User: The target is a CENP-V/GFA domain-containing protein from Alphaproteobacteria: MKQTGRCYCGDLHYEFTGPVHSQILCHCRECRYLSGGSANASIVIAEESFQWTKGEPKTYQRSDLETPRTRFFCENCGTHICVKSPPRPGMLVLKIGSLDEHSWFKPEAAIYCCDKQEFHVIPEGIKVLDKA

The starting binder is a nanobody: QVQLQESGGGLVQPGGSLRLSCAASGSIDVFLFLGWYRQDPGKGRELVALISSLGVTNYAGSVKGRFTISRDNAKNTVYLEMSSLKPEDTAVYYCNAATWEESEYDEEFWGQGTQVTVSS

The predicted pose of the binder on its target:
């Protein structure tokens, strides 16, 4: 079934189809900066099942790394949409907060919990991993 | 520290089959993704097959319908069943295990590779 999403201001729209490979809450330091202090709630999907339906995202890569992640966001409103990782060509990490419907999101694990803040609560019944 | 060791490569004729195995020195339950990549000399590594912790698989278009990835968590082993092999499948095949793609600090483990040669 097709899933749709957009950035906060509406300049970017996307859709994806096909299976969700993984559903995760990530507490790493990188995610805290990008989420503004929360865990990132993310899913992994095949890049071939994903397309932008409106607008073009801006990208960011850390300049101090040899093979940095490519992070896609809205230039106007800053909404962080997805990440492409060099070790996983053909896969895309999508932030669930930009999905039009996300009630089906069911994280299987909380990862990088060695960096988790005390005020965060992990859902009961999921794996808790220090570094994943 | 998890170590990965591939086996099952070799020389095969076109149309033949091989089963690659990747044995881990520890539990593979901790990895969100296990996969097989292949590489020709002087080129980058190409994703062949990926299996997630939820058992969802993804295949390169060139191998879809011919290759099957699977995981056996009890044996800490991941497999690649290859059938209908073509000369274009000739490469060094690498087993890969990784946690999460989003963090710049993710841990990623590679085997040393096993050669698959499909000769005409």
């Amino acid at each position: 079934m097709k899933q749709t999403g957009r950035c906060y201001c509406g300049d970017l729209h996307y859709e994806f189809t096909g299976p969700v490979h993984s559903q995760i809450l990530c507490h790493c330091r990188e995610c805290r900066y990008l989420s503004g202090g929360s865990a990132n709630a993310s899913i992994v999907i095949a890049e071939e099942s994903f397309q932008w339906t409106k607008g073009e995202p801006k990208t960011y890569q850390r300049s101090d790394l040899e093979t940095p992640r490519t992070r896609f966001f809205c230039e106007n409103c800053g909404t962080h949409i997805c990440v492409k990782s060099p070790p996983r060509p053909g896969m895309l990490v999508l932030k669930i907060g930009s999905l039009d419907e996300h009630s089906w999101f069911k994280p299987e694990a909380a990862i990088y919990c060695c960096d988790k803040q005390e005020f965060h609560v992990i859902p009961e019944g999921i794996k808790v991993l220090d570094k994943a | 520290q998890v170590q990965l060791q591939e086996s099952g490569g070799g020389l095969v004729q076109p149309g033949g089959s091989l089963r690659l195995s990747c044995a881990a020195s520890g539990s593979i339950d901790v990895f969100l993704f296990l996969g097989w990549y292949r590489q020709d000399p002087g080129k980058g590594r190409e994703l062949v097959a990926l299996i997630s912790s939820l058992g969802v698989t993804n295949y390169a278009g060139s191998v879809k319908g011919r290759f099957t990835i699977s995981r056996d968590n009890a044996k800490n082993t991941v497999y690649l069943e290859m059938s209908s092999l073509k000369p274009e499948d000739t490469a060094v095949y690498y087993c890969n295990a990784a946690t999460w793609e989003e963090s710049e600090y993710d841990e990623e483990f590679w085997g040393q590779g096993t050669q698959v040669t499909v000769s005409s």

How does it sit?

Reply: The structures and binding effects here all come from computation, not measurement. Numbering is sequential along each chain, not by an antibody scheme. CDR1 and CDR2 gather around target His21, while the acidic CDR3 meets target Arg69, Arg71, Arg88 and Lys95.

User: The first round changes binder Glu104 to Asp and Asp106 to Asn. Does binding improve?

Reply: No, predicted binding is on a par. Asp104 keeps the salt bridge to target Arg71, and Asn106 replaces one to target Arg69 with a hydrogen bond. The starting design remains the parent, meaning the best so far.

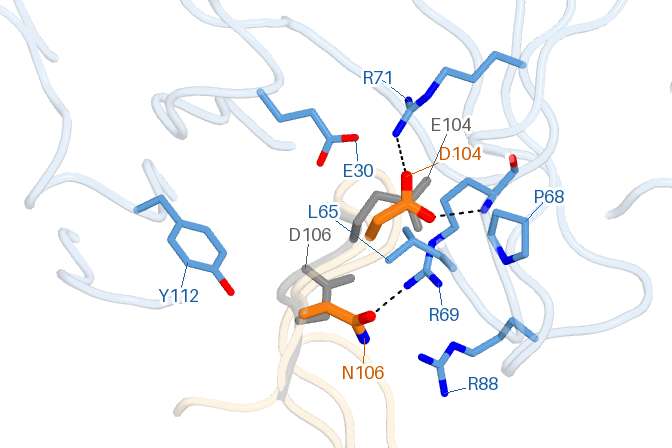
Glu104 to Asp and Asp106 to Asn near target Arg69 and Arg71, with old side chains gray, new ones orange and target residues blue. These views use one predicted model apiece and draw its polar contacts as dashes; only those that persist from model to model count as bonds in the text.

User: Next come Asn58 to His and Thr99 to Trp. Is binding poorer, as my colleague thinks?

Reply: No, it is predicted to be stronger. His58 keeps contact with target His21 and Met91, while Trp99 loses a hydrogen bond to target Ala132 but reaches Leu129. Binder Lys64 also gains a salt bridge to target Glu48. Either substitution could be responsible, and both carry forward.

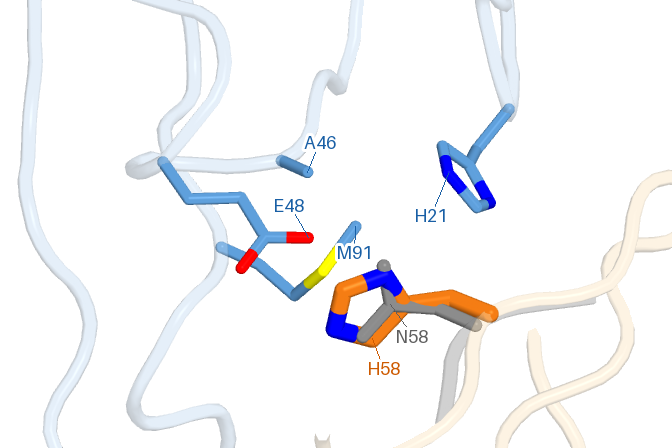
Asn58 to His beside target His21 and Met91.

User: Do Leu54 to Trp and Val56 to Ile damage the interface?

Reply: Yes, predicted binding suffers greatly. Leu54 rests against target Glu108, and Val56 against target Pro19 and His21. The variant cannot be placed reliably, so crowding is only a guess. The parent stays.

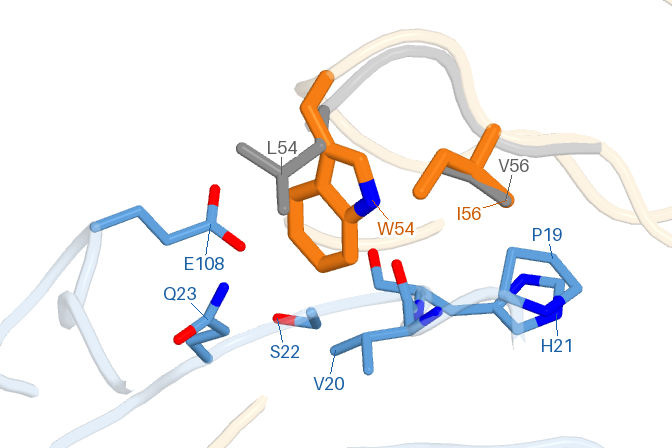
Leu54 to Trp and Val56 to Ile, laid onto the parent's pose, near target Pro19, His21 and Glu108.

User: Rate Glu104 to Tyr.

Reply: Most likely very harmful to modelled binding, so it is dropped. Glu104 pairs with target Arg71, and a bulky, neutral ring may not fit where Glu and Asp do. Its new contacts are uncertain.

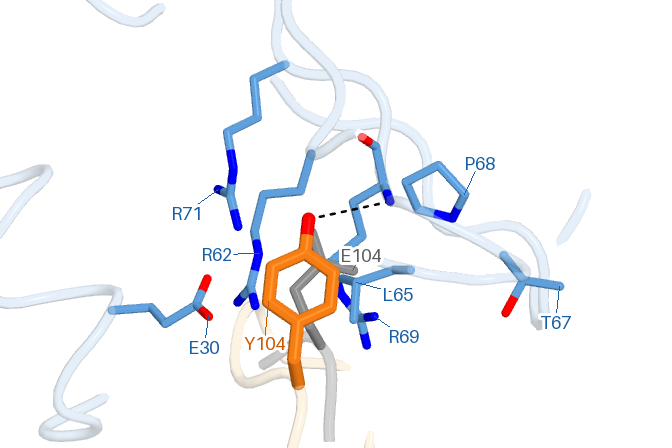
Glu104 to Tyr among target Glu30, Arg69 and Arg71.

User: Do Phe33 to Glu and Ala98 to Tyr improve on the parent?

Reply: No, predicted binding declines, and neither is kept. Phe33's packing against target His21, Ser22, Val44 and Arg88 gives way to a hydrogen bond with His21. That loss may outweigh Tyr98's new contacts with target Ser85 and Pro87.

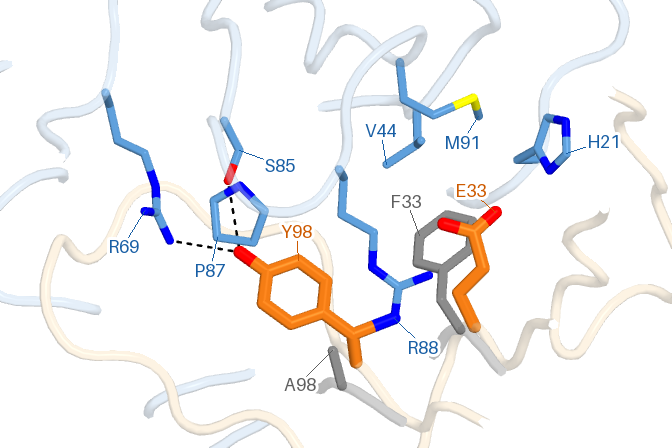
Phe33 to Glu and Ala98 to Tyr near target His21, Val44 and Pro87.

User: With Asp29 to Glu and Ser52 to Thr, my colleague expects weaker binding. Do you?

Reply: Yes, it is predicted to be far weaker, so the parent stands. Asp29's backbone hydrogen-bonds to target Lys127, and Ser52 to target His21. Threonine's extra methyl might crowd that spot, but there is no dependable structure to confirm it.

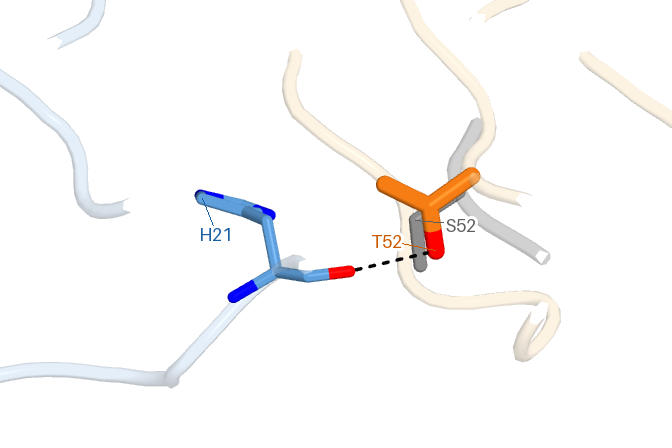
Ser52 to Thr beside target His21.

User: Do Trp99 to Leu and Tyr105 to His damage the interface?

Reply: No, they are expected to benefit binding, and both enter the parent. Leu99 leaves target Leu129 and settles against Ile111, Tyr112, Lys131 and Ala132, plausibly a snugger hydrophobic fit. His105 loses tyrosine's hydrogen bond to target Arg62, and the bridge to target Arg71 passes from binder Glu104 to Glu102. This round cannot apportion the credit.

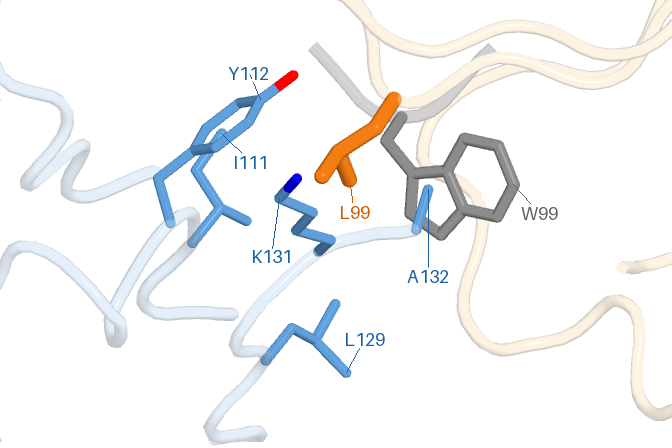
Trp99 to Leu near target Ile111, Tyr112 and Leu129.

User: Rate Glu102 to Arg with Phe109 to Leu.

Reply: Very harmful, by prediction, and the parent stays. Glu102 forms salt bridges with target Arg71 and Lys95, whereas Phe109 only grazes target Ala132. Charge repulsion is the natural suspect, though the variant has no trustworthy placement.

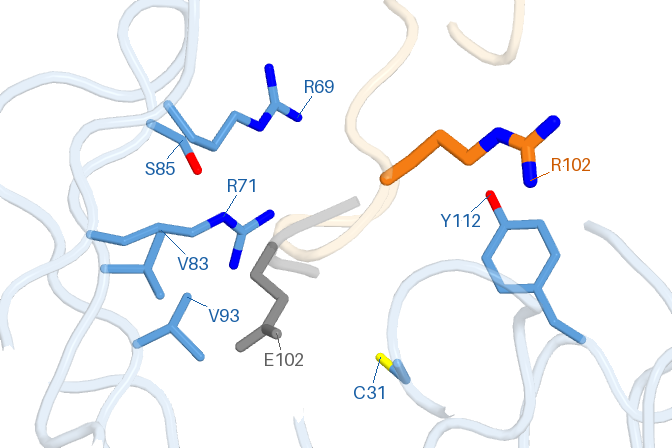
Glu102 to Arg, laid onto the parent's pose, near target Arg69, Arg71 and Val83.

User: Does binding improve with Phe33 to Ala and Leu99 to Ile?

Reply: No, computed binding declines, so both are discarded. Ala33 no longer reaches target His21 and Val44, and Ile99 loses target Tyr112 and Lys131. Either loss of packing could matter.

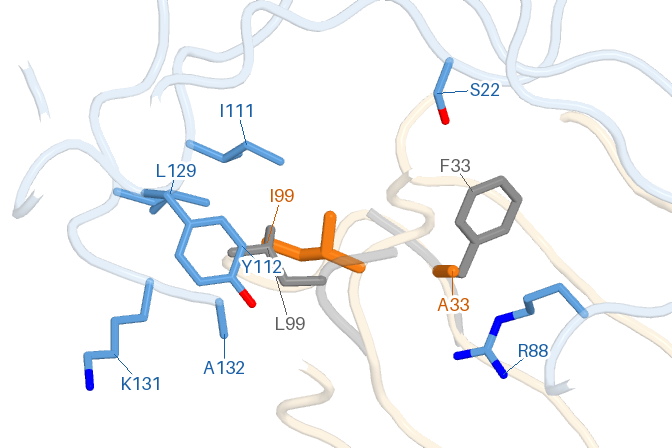
Phe33 to Ala and Leu99 to Ile near target Arg88, Ile111 and Tyr112.

User: For Glu101 to Lys and Asp106 to Pro, is my colleague's expectation of poorer binding borne out?

Reply: Yes, predicted binding is far poorer, and the parent is unchanged. Glu101 lies loosely near target Arg69 and Arg88, and Asp106 pairs with that same Arg69. Lysine may be repelled, or proline may distort the loop, but the new contacts are unresolved.

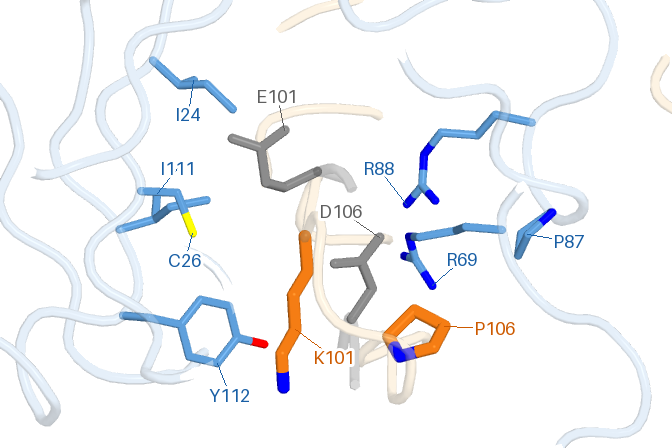
Glu101 to Lys and Asp106 to Pro near target Arg69, Arg88 and Tyr112.

User: Does Leu99 to Gln damage the interface?

Reply: Yes, modelled binding suffers. Gln99 touches target Ala132 but gives up Ile111, Tyr112 and Lys131. This lone substitution suggests that the patch prefers a hydrophobic partner to a polar amide. Leucine stays.

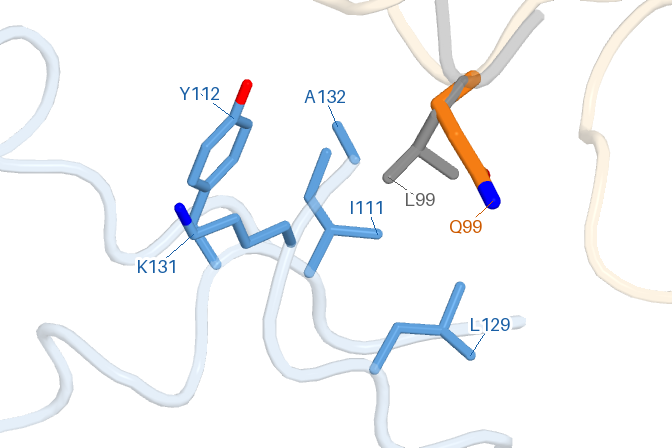
Leu99 to Gln beside target Ile111, Tyr112 and Ala132.

User: Rate Trp100 to Gln.

Reply: Most likely neutral for predicted binding. In this parent Trp100 only brushes target Ile24 and Arg88, so there may be little to lose, and Gln100 finds target Ile111 and Tyr112. Tryptophan is retained.

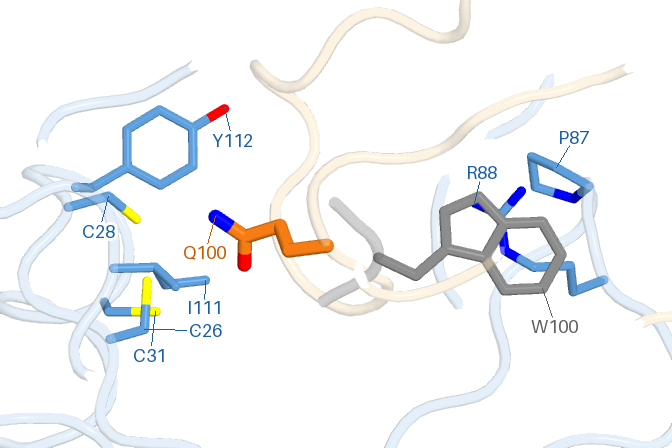
Trp100 to Gln near target Arg88, Ile111 and Tyr112.

User: Does Glu101 to Met improve on the parent?

Reply: Yes, predicted binding improves. Glutamate hardly engages, whereas Met101 nestles against target Val44, Ser85, Arg88, Met91 and Val93, its backbone hydrogen-bonding to target Arg69 and Ser85. A flexible, nonpolar side chain seems to suit this partly hydrophobic pocket. This becomes the parent.

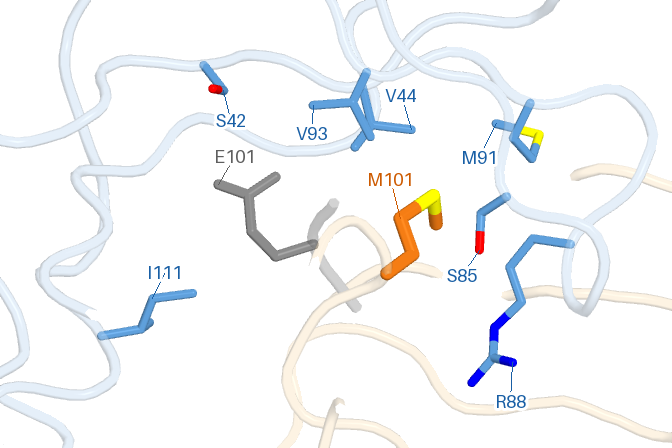
Glu101 to Met among target Val44, Met91 and Val93.

User: Take Ser52 to Asn and Ser103 to Glu. Is binding weaker, as my colleague suspects?

Reply: Yes, far weaker in the prediction, so neither is kept. Asn52 still hydrogen-bonds to target His21 but stops packing against it. Glu103 touches target Cys28 and Tyr112 but loses serine's hydrogen bond to target Glu30, whose like charge may repel it.

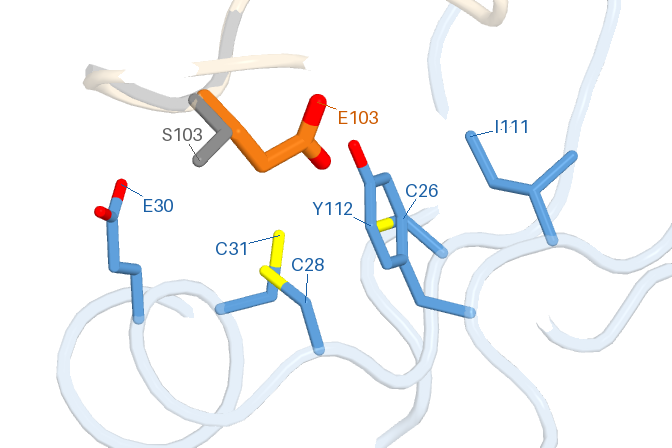
Ser103 to Glu near target Cys28, Glu30 and Tyr112.

User: Does Val30 to Asn damage the interface?

Reply: No, binding is expected to hold. Both side chains lean on target Leu129, suggesting a tolerant position, although binder Tyr37 loses its hydrogen bond to target Arg88. The parent keeps valine.

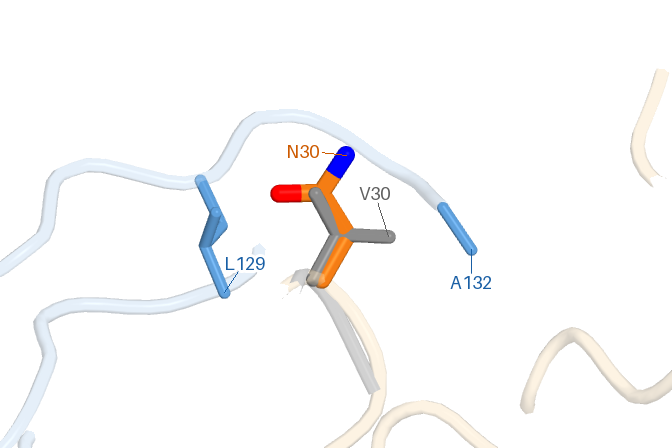
Val30 to Asn beside target Leu129 and Ala132.

User: Rate Phe33 to Leu.

Reply: Most likely very harmful to computed binding, and it is dropped. The ring's packing against target His21, Ser22 and Val44 is replaced by just a backbone hydrogen bond to target Arg88, which loses its salt bridge with binder Glu108. Hydrophobicity alone seems insufficient here.

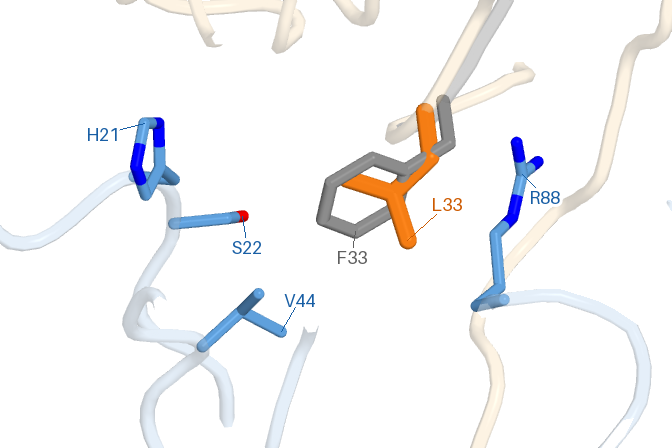
Phe33 to Leu near target His21, Ser22, Val44 and Arg88.

User: Which design is best overall?

Reply: The one carrying Asn58 to His, Thr99 to Leu, Glu101 to Met and Tyr105 to His. It has a confidently modelled interface and is predicted to bind far better than the start.

Its sequence is: QVQLQESGGGLVQPGGSLRLSCAASGSIDVFLFLGWYRQDPGKGRELVALISSLGVTHYAGSVKGRFTISRDNAKNTVYLEMSSLKPEDTAVYYCNAALWMESEHDEEFWGQGTQVTVSS

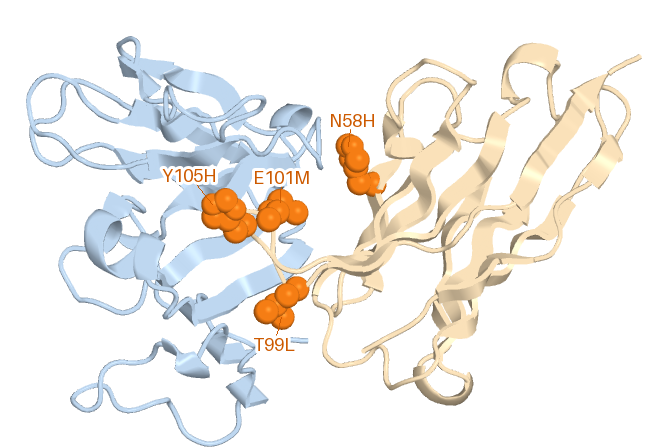
The final complex, with the target pale blue, the binder pale orange and side chains that differ from the start as orange spheres.

User: What does this target want from a binder?

Reply: The predictions favor well-fitted nonpolar side chains: aromatic Phe33 against target His21 and Val44, Leu99 against target Ile111 and Tyr112, and Met101 among target Val44, Met91 and Val93. Single substitutions support each, as they do an acidic residue over tyrosine at binder position 104.

On the weaker evidence of paired substitutions, they also favor Glu102 facing target Arg71 and Lys95, and small serines at binder positions 52 and 103. Binder positions 30 and 100 tolerate the amides tried. The changes to avoid are removing the ring at 33, making 99 polar and, more tentatively, enlarging CDR2 positions 52, 54 and 56 or placing positive charge at 101 or 102.